A protein surface lined with carboxylates is well satisfied by water, and any partner must repay the cost of displacing that water. The site considered here, on a bacterial HicB family antitoxin, sets aspartates and glutamates around a short strand with exposed nonpolar side chains. Its partner is a helical minibinder of 77 residues. None of these binders has been made or assayed, and both their structures and their binding are computed.

The target sequence is: MNLADKYTYQTAWSEEDGEFVATVLEFPSLSWLDTTAATAEAELRSVVEETLEDMQRNNERIPEPFGQRSFSGKFNLRIPQSLHRDLTIEAEREGVSLNTLIVQKLASA

The starting binder, which serves as the first baseline, is: SEFLREAVRLLAAMGGLGEEQGARFREMMQEIVKSADRSELLRMYRELNELHAEAEDPLERKIIRAMMRIVRAALKQ

Here is the predicted structure of the unmutated complex.
Amino acid sequence: MNLADKYTYQTAWSEEDGEFVATVLEFPSLSWLDTTAATAEAELRSVVEETLEDMQRNNERIPEPFGQRSFSGKFNLRIPQSLHRDLTIEAEREGVSLNTLIVQKLASA
Amino acid sequence: SEFLREAVRLLAAMGGLGEEQGARFREMMQEIVKSADRSELLRMYRELNELHAEAEDPLERKIIRAMMRIVRAALKQ
Repeated sequence: MNLADKYTYQTAWSEEDGEFVATVLEFPSLSWLDTTAATAEAELRSVVEETLEDMQRNNERIPEPFGQRSFSGKFNLRIPQSLHRDLTIEAEREGVSLNTLIVQKLASA
Repeated sequence: SEFLREAVRLLAAMGGLGEEQGARFREMMQEIVKSADRSELLRMYRELNELHAEAEDPLERKIIRAMMRIVRAALKQ
């Protein structure tokens, strides 16, 4: 299995560039422009393969494919003290936990 | 990376890739890509992508894409 095949690719028409632009989620600044969507993605995939080899030769950490990542739903969040206070007050008024209030707000955004 | 960033800003300040300056720039870039091995080309291409993602000025964005096309041509060989 080729590691580059495990990454998440997107291709879209760029009116600014007059070409299709292929991008890859795990390499945010890497792209490839080409005249057809299929060619743009295929060439980008080849460039990703070579970039991985170069990174490995230079002992750089390679990104984990997004599809292999797990998501527990738990993470640490730092927010301004005033926002923490305001959310806590609102949660108390609504009779819900702070976590529940925050989840509700994120789901409706 | 700072070299590429400074070159983009200088060209944009001079009004972009006019006929004569554009030809000289293209010649310079082609000399650079001819002397670079594939590993250097890939790193250069990655740096240009980063600069394009950061650039807000339309002229800078066009200049960066012109550079990227030159490096792309070298990578396709």

The first trial puts lysine in place of binder Tyr45, histidine in place of Arg46 and arginine in place of Leu75. On helix 3, Tyr45 hydrogen-bonds to the backbone of target Ser31 and rests against Trp32, while Arg46 only grazes the target; Leu75, on helix 4, also meets Trp32. Owing to these swaps, the complex is predicted to weaken. The binder shifts, with Lys45 and Arg75 pairing with target Glu50 and Glu43, and His46 bonding to Thr51. The new salt bridges apparently fail to repay what is lost, and the baseline stands.

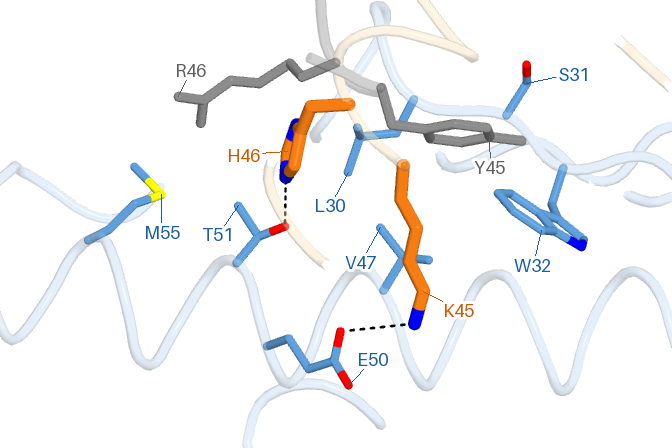
Lysine in place of Tyr45 and histidine in place of Arg46, with old side chains gray, new ones orange, and target residues, including Ser31, Trp32 and Glu50, blue. Each close-up shows one of several predicted models, with close polar atoms joined by dashes; the description keeps to bonds found in a majority of the models.

The second trial sets threonine in place of Ser35, a helix 2 residue with no stable target contact. Introducing it keeps the predicted affinity about where it was. Threonine likewise stays clear of the target and is not retained.

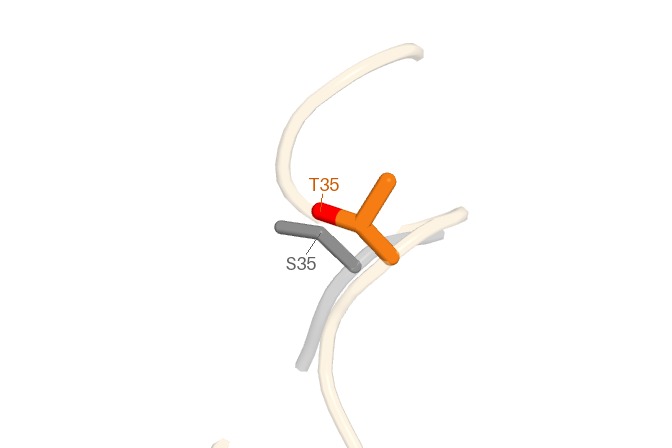
Threonine in place of Ser35, with no target residue near enough to show.

The third trial combines alanine in place of Leu51, which has no lasting target contact, with lysine in place of Met68, which brushes target Ser31 from helix 4. This variant loses much of its predicted affinity and is dropped. Lys68 hydrogen-bonds to Ser31, so the new contacts hardly explain the loss. Shortening Leu51 may loosen the binder's own packing, although that swap is not isolated.

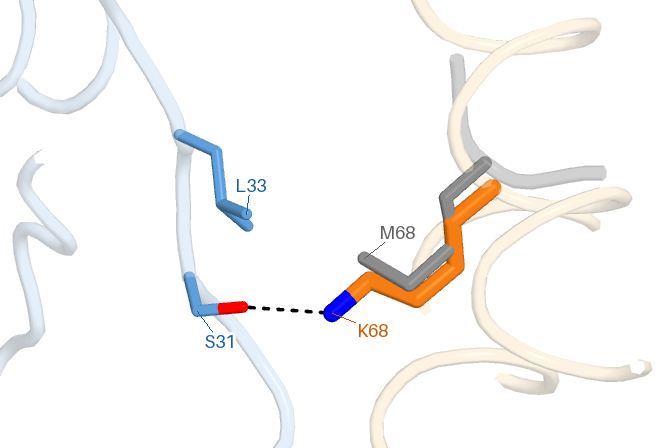
Lysine in place of Met68, beside target Ser31 and Leu33.

The fourth trial repeats lysine in place of Met68, now with phenylalanine in place of Tyr45, the partner of target Ser31 and Trp32, and glutamine in place of the unengaged Ala53. Computed affinity turns out higher, and all three swaps enter the baseline. Phe45 lies against target Leu30, Trp32 and Val47, Gln53 bonds to the Pro28 backbone, and Lys68 bonds to both backbone and side chain of Ser31 while touching Trp32. Plausibly, lysine takes over the polar role of the tyrosine hydroxyl, leaving the ring to settle among nonpolar neighbors.

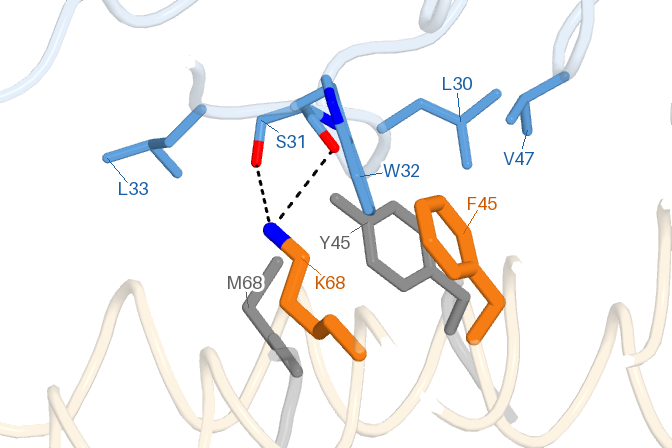
Phenylalanine in place of Tyr45 and lysine in place of Met68, with target Leu30, Ser31, Trp32 and Val47.

The fifth trial has glutamate in place of His52, which bonds to target Asp17 and touches Leu33, and histidine in place of Arg61, which pairs with Glu16 and Asp17 in a target loop. Modelled engagement is greatly reduced relative to the baseline. The binder shifts, and neither new residue holds a contact. Removing a cation and adding an anion probably both suit this acidic loop poorly.

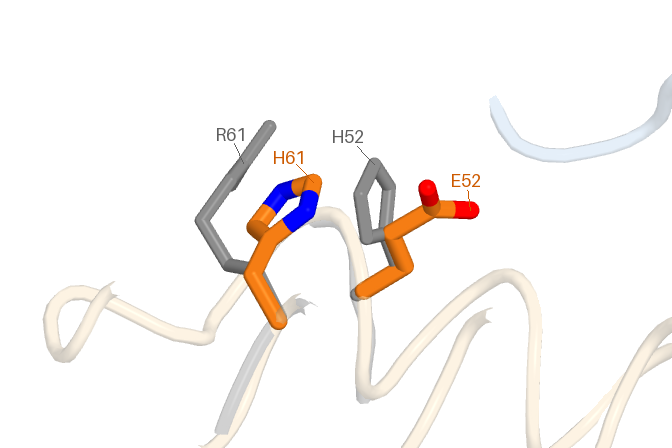
Histidine in place of Arg61 and glutamate in place of His52, with the old binder overlaid on the new pose and no target residue within view.

The sixth trial uses lysine in place of Arg38, which forms a salt bridge with target Glu50, and asparagine in place of Glu56, a loop residue skimming target Glu16. With these swaps the modelled complex strengthens, and both are carried forward. Each new residue only grazes its partner, so direct contacts do not account for the gain. Less negative charge near Glu16 may contribute.

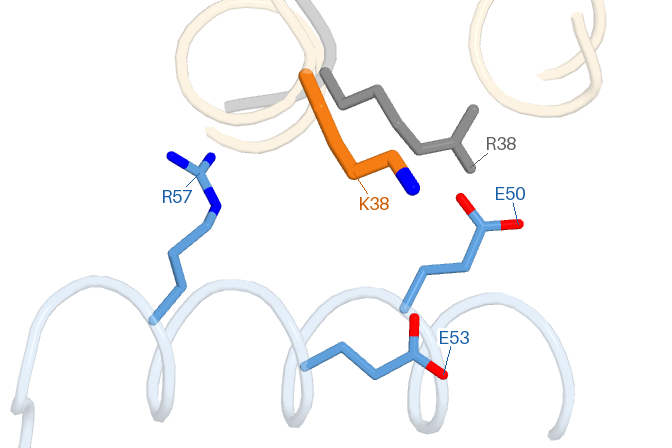
Lysine in place of Arg38, near target Glu50, Glu53 and Arg57.

The seventh trial tests leucine alone in place of Arg61, the helix 4 partner of target Glu16 and Asp17. Introducing it sharply lowers predicted affinity, and no reliable binding arrangement emerges. Leucine cannot pair with carboxylates, which suggests that these salt bridges anchor the binder.

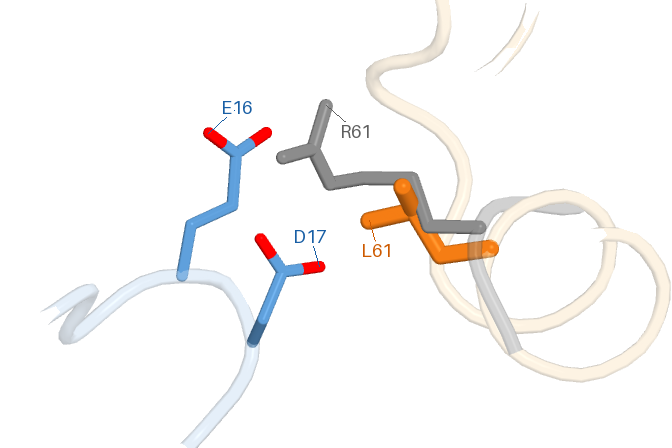
Leucine in place of Arg61, overlaid on the baseline pose beside target Glu16 and Asp17.

The eighth trial puts glutamine in place of Lys38, which scarcely reaches target Glu50. The variant roughly keeps its predicted affinity, and lysine stays. Gln38 hydrogen-bonds to target Arg57 while binder Leu42 loses touch with Thr51, perhaps an even exchange at the rim.

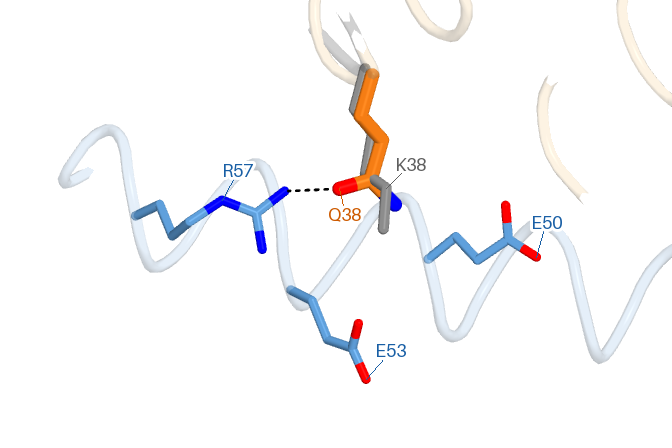
Glutamine in place of Lys38, near target Glu50, Glu53 and Arg57.

The ninth trial brings glutamate in place of Phe45, methionine in place of Gln53 and serine in place of Arg65. Phe45 covers the target's nonpolar patch, Gln53 bonds to Pro28, and Arg65 bridges Asp17 and Glu19 while resting on Leu33. Predicted affinity turns out far lower, and the binder cannot be placed with confidence. A charge on the nonpolar patch and the loss of polar partners could each be responsible.

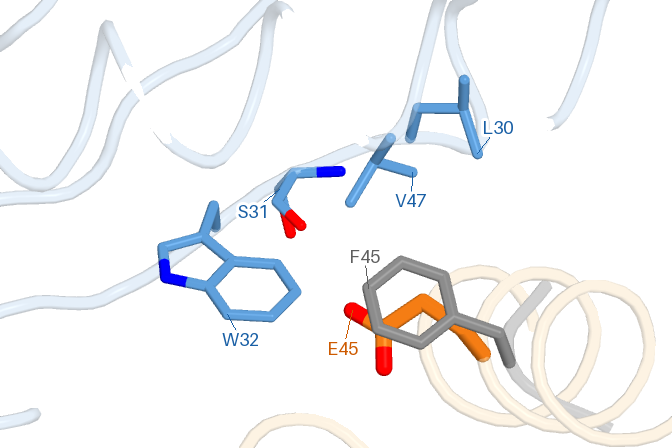
Glutamate in place of Phe45, with target Leu30, Ser31, Trp32 and Val47.

The tenth trial sets threonine in place of Asn49, which hydrogen-bonds from helix 3 to target Ser29 and Ser31 and touches Leu30. Computed engagement improves, and threonine joins the baseline. Thr49 gives up those bonds but fits against all three residues, and binder Arg46 now lies on target Phe27, Ser29 and Thr51. The compact, branched side chain seems to allow a fit worth more than the hydrogen bonds.

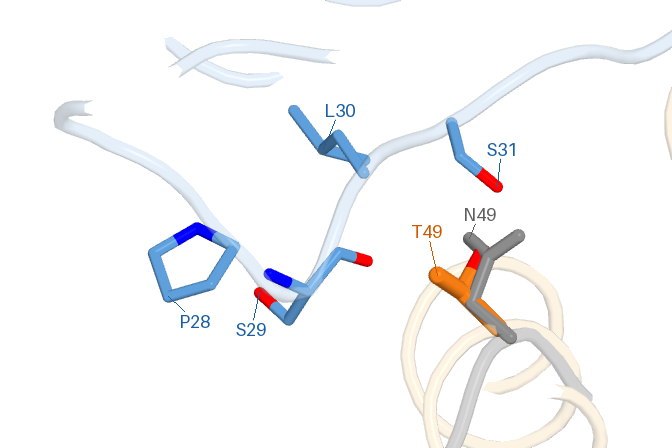
Threonine in place of Asn49, along target Pro28, Ser29, Leu30 and Ser31.

The eleventh trial has lysine in place of Arg69, which pairs with target Glu19 and Asp34, touches Trp32 and bonds to the Leu33 backbone. The complex is predicted to hold about as before, and arginine remains. Lys69 keeps only the Trp32 contact, so those polar bonds may add little so long as a positive charge is present.

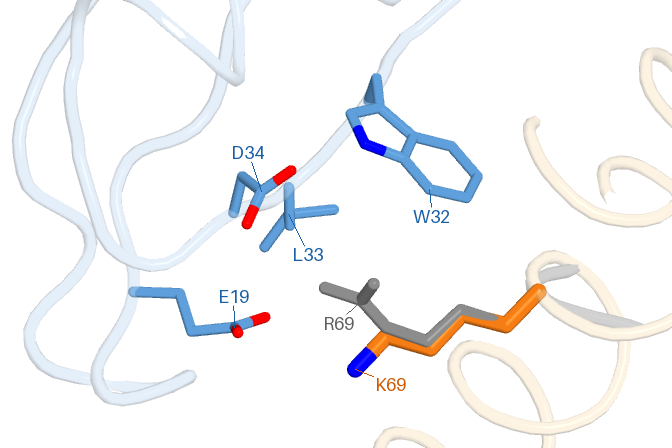
Lysine in place of Arg69, with target Glu19, Trp32, Leu33 and Asp34.

The twelfth trial joins histidine in place of Arg46, which lies across target Phe27, Ser29, Leu30 and Thr51, with glutamine in place of Arg65, the partner of Asp17 and Glu19. Introducing the pair greatly lowers expected affinity and leaves the bound geometry uncertain. Losing two long cations probably costs both packing and attraction, in unknown shares.

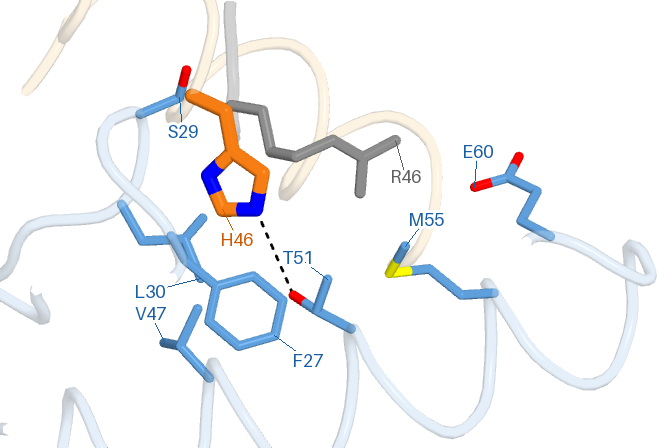
Histidine in place of Arg46, near target Phe27, Ser29, Leu30 and Thr51.

The thirteenth trial again uses histidine in place of Arg46, this time with serine in place of Arg69, the partner of target Glu19 and Asp34. The variant suffers a large loss of predicted affinity, with no dependable model of the complex. Histidine is a recurring suspect, but serine also lacks the charge and reach that lysine preserves at position 69.

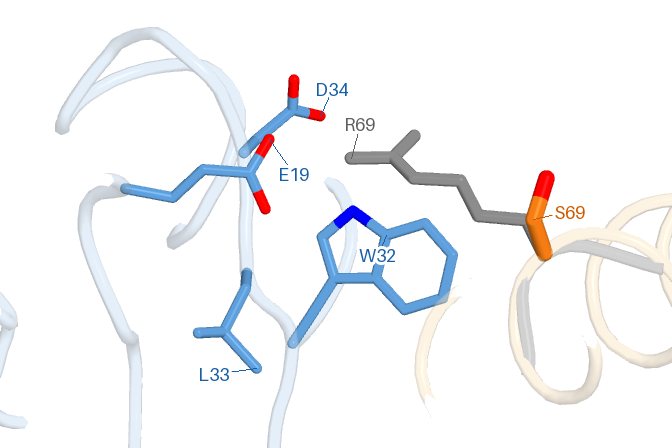
Serine in place of Arg69, overlaid on the baseline pose with target Glu19, Trp32, Leu33 and Asp34.

The fourteenth trial puts tyrosine in place of His52, histidine in place of Ala55 and methionine in place of Arg61. His52 bonds to target Asp17, the loop residue Ala55 grazes Glu16, and Arg61 pairs with both. Computed affinity turns out much lower, and the binder's placement is unresolved. Loss of Arg61 may suffice, as the leucine variant suggests, though the added bulk could matter too.

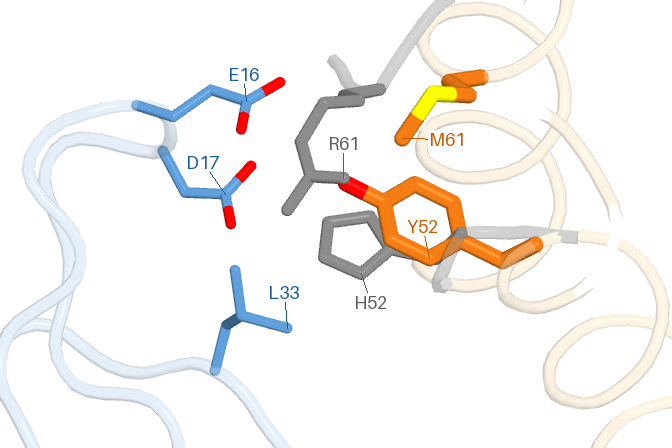
Methionine in place of Arg61 and tyrosine in place of His52, with target Glu16, Asp17 and Leu33.

The fifteenth trial tests asparagine in place of Arg72, which lies on target Trp32 and Val47, pairs with Glu43 and Glu50, and bonds to Ser46. Predicted engagement is comparable to the baseline, which is kept. Asn72 still touches Trp32 and hydrogen-bonds to Glu43, while binder Lys38 picks up target Glu50, possibly compensating.

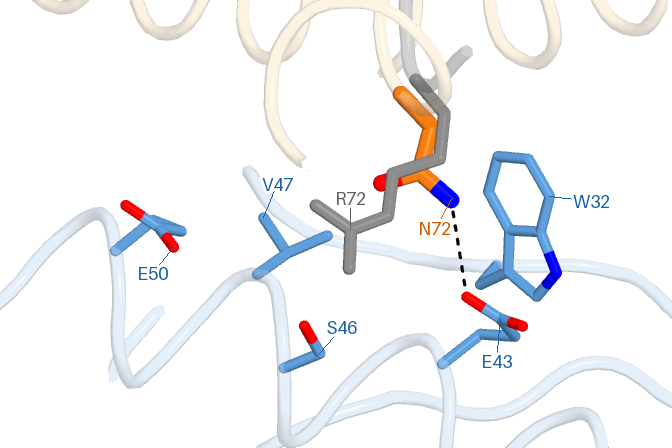
Asparagine in place of Arg72, with target Trp32, Glu43, Ser46, Val47 and Glu50.

The sixteenth trial combines asparagine in place of Arg46, which spans target Phe27, Ser29, Leu30 and Thr51, with lysine in place of Arg72, the partner of target Glu43 and Glu50. Owing to this pair, the modelled complex weakens. Lys72 preserves the packing and the Glu43 bridge, whereas Asn46 reaches only Ser29. Since position 72 tolerates asparagine, the shorter residue at 46 is the likelier cause.

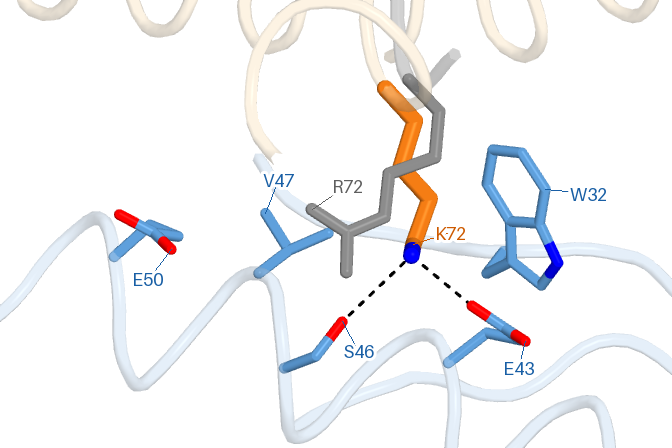
Lysine in place of Arg72, with target Trp32, Glu43, Ser46, Val47 and Glu50.

The best design is therefore that of the tenth trial, carrying Lys38, Phe45, Thr49, Gln53, Asn56 and Lys68. It is predicted to bind far better than the starting binder, through a confidently modelled interface.

Its sequence is: SEFLREAVRLLAAMGGLGEEQGARFREMMQEIVKSADKSELLRMFRELTELHQEANDPLERKIIRAMKRIVRAALKQ

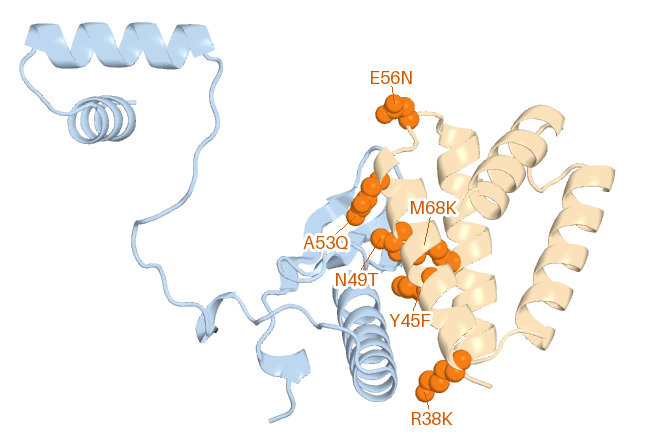
The whole final complex, with the target pale blue, the binder pale orange and side chains that differ from the start as orange spheres.

The predictions favor a binder that packs closely along helix 3 and presents positive charge along helix 4. On helix 3, this means phenylalanine at 45 against target Leu30, Trp32 and Val47, a long arginine at 46 and a compact threonine at 49. Binder Gln53 and Lys68 supply hydrogen bonds to the target backbone, though their benefit is seen only together with Phe45. On helix 4, the clearest preference is for arginine at 61, facing target Glu16 and Asp17, probably supported by Arg65 and by His52 from helix 3. Binder positions 38, 69 and 72 accept the polar replacements tried singly. The changes to avoid are an uncharged residue at 61 and, on the evidence of combined swaps, shorter side chains at 46, 51 or 65 and new carboxylates facing the target's acidic loop or nonpolar patch.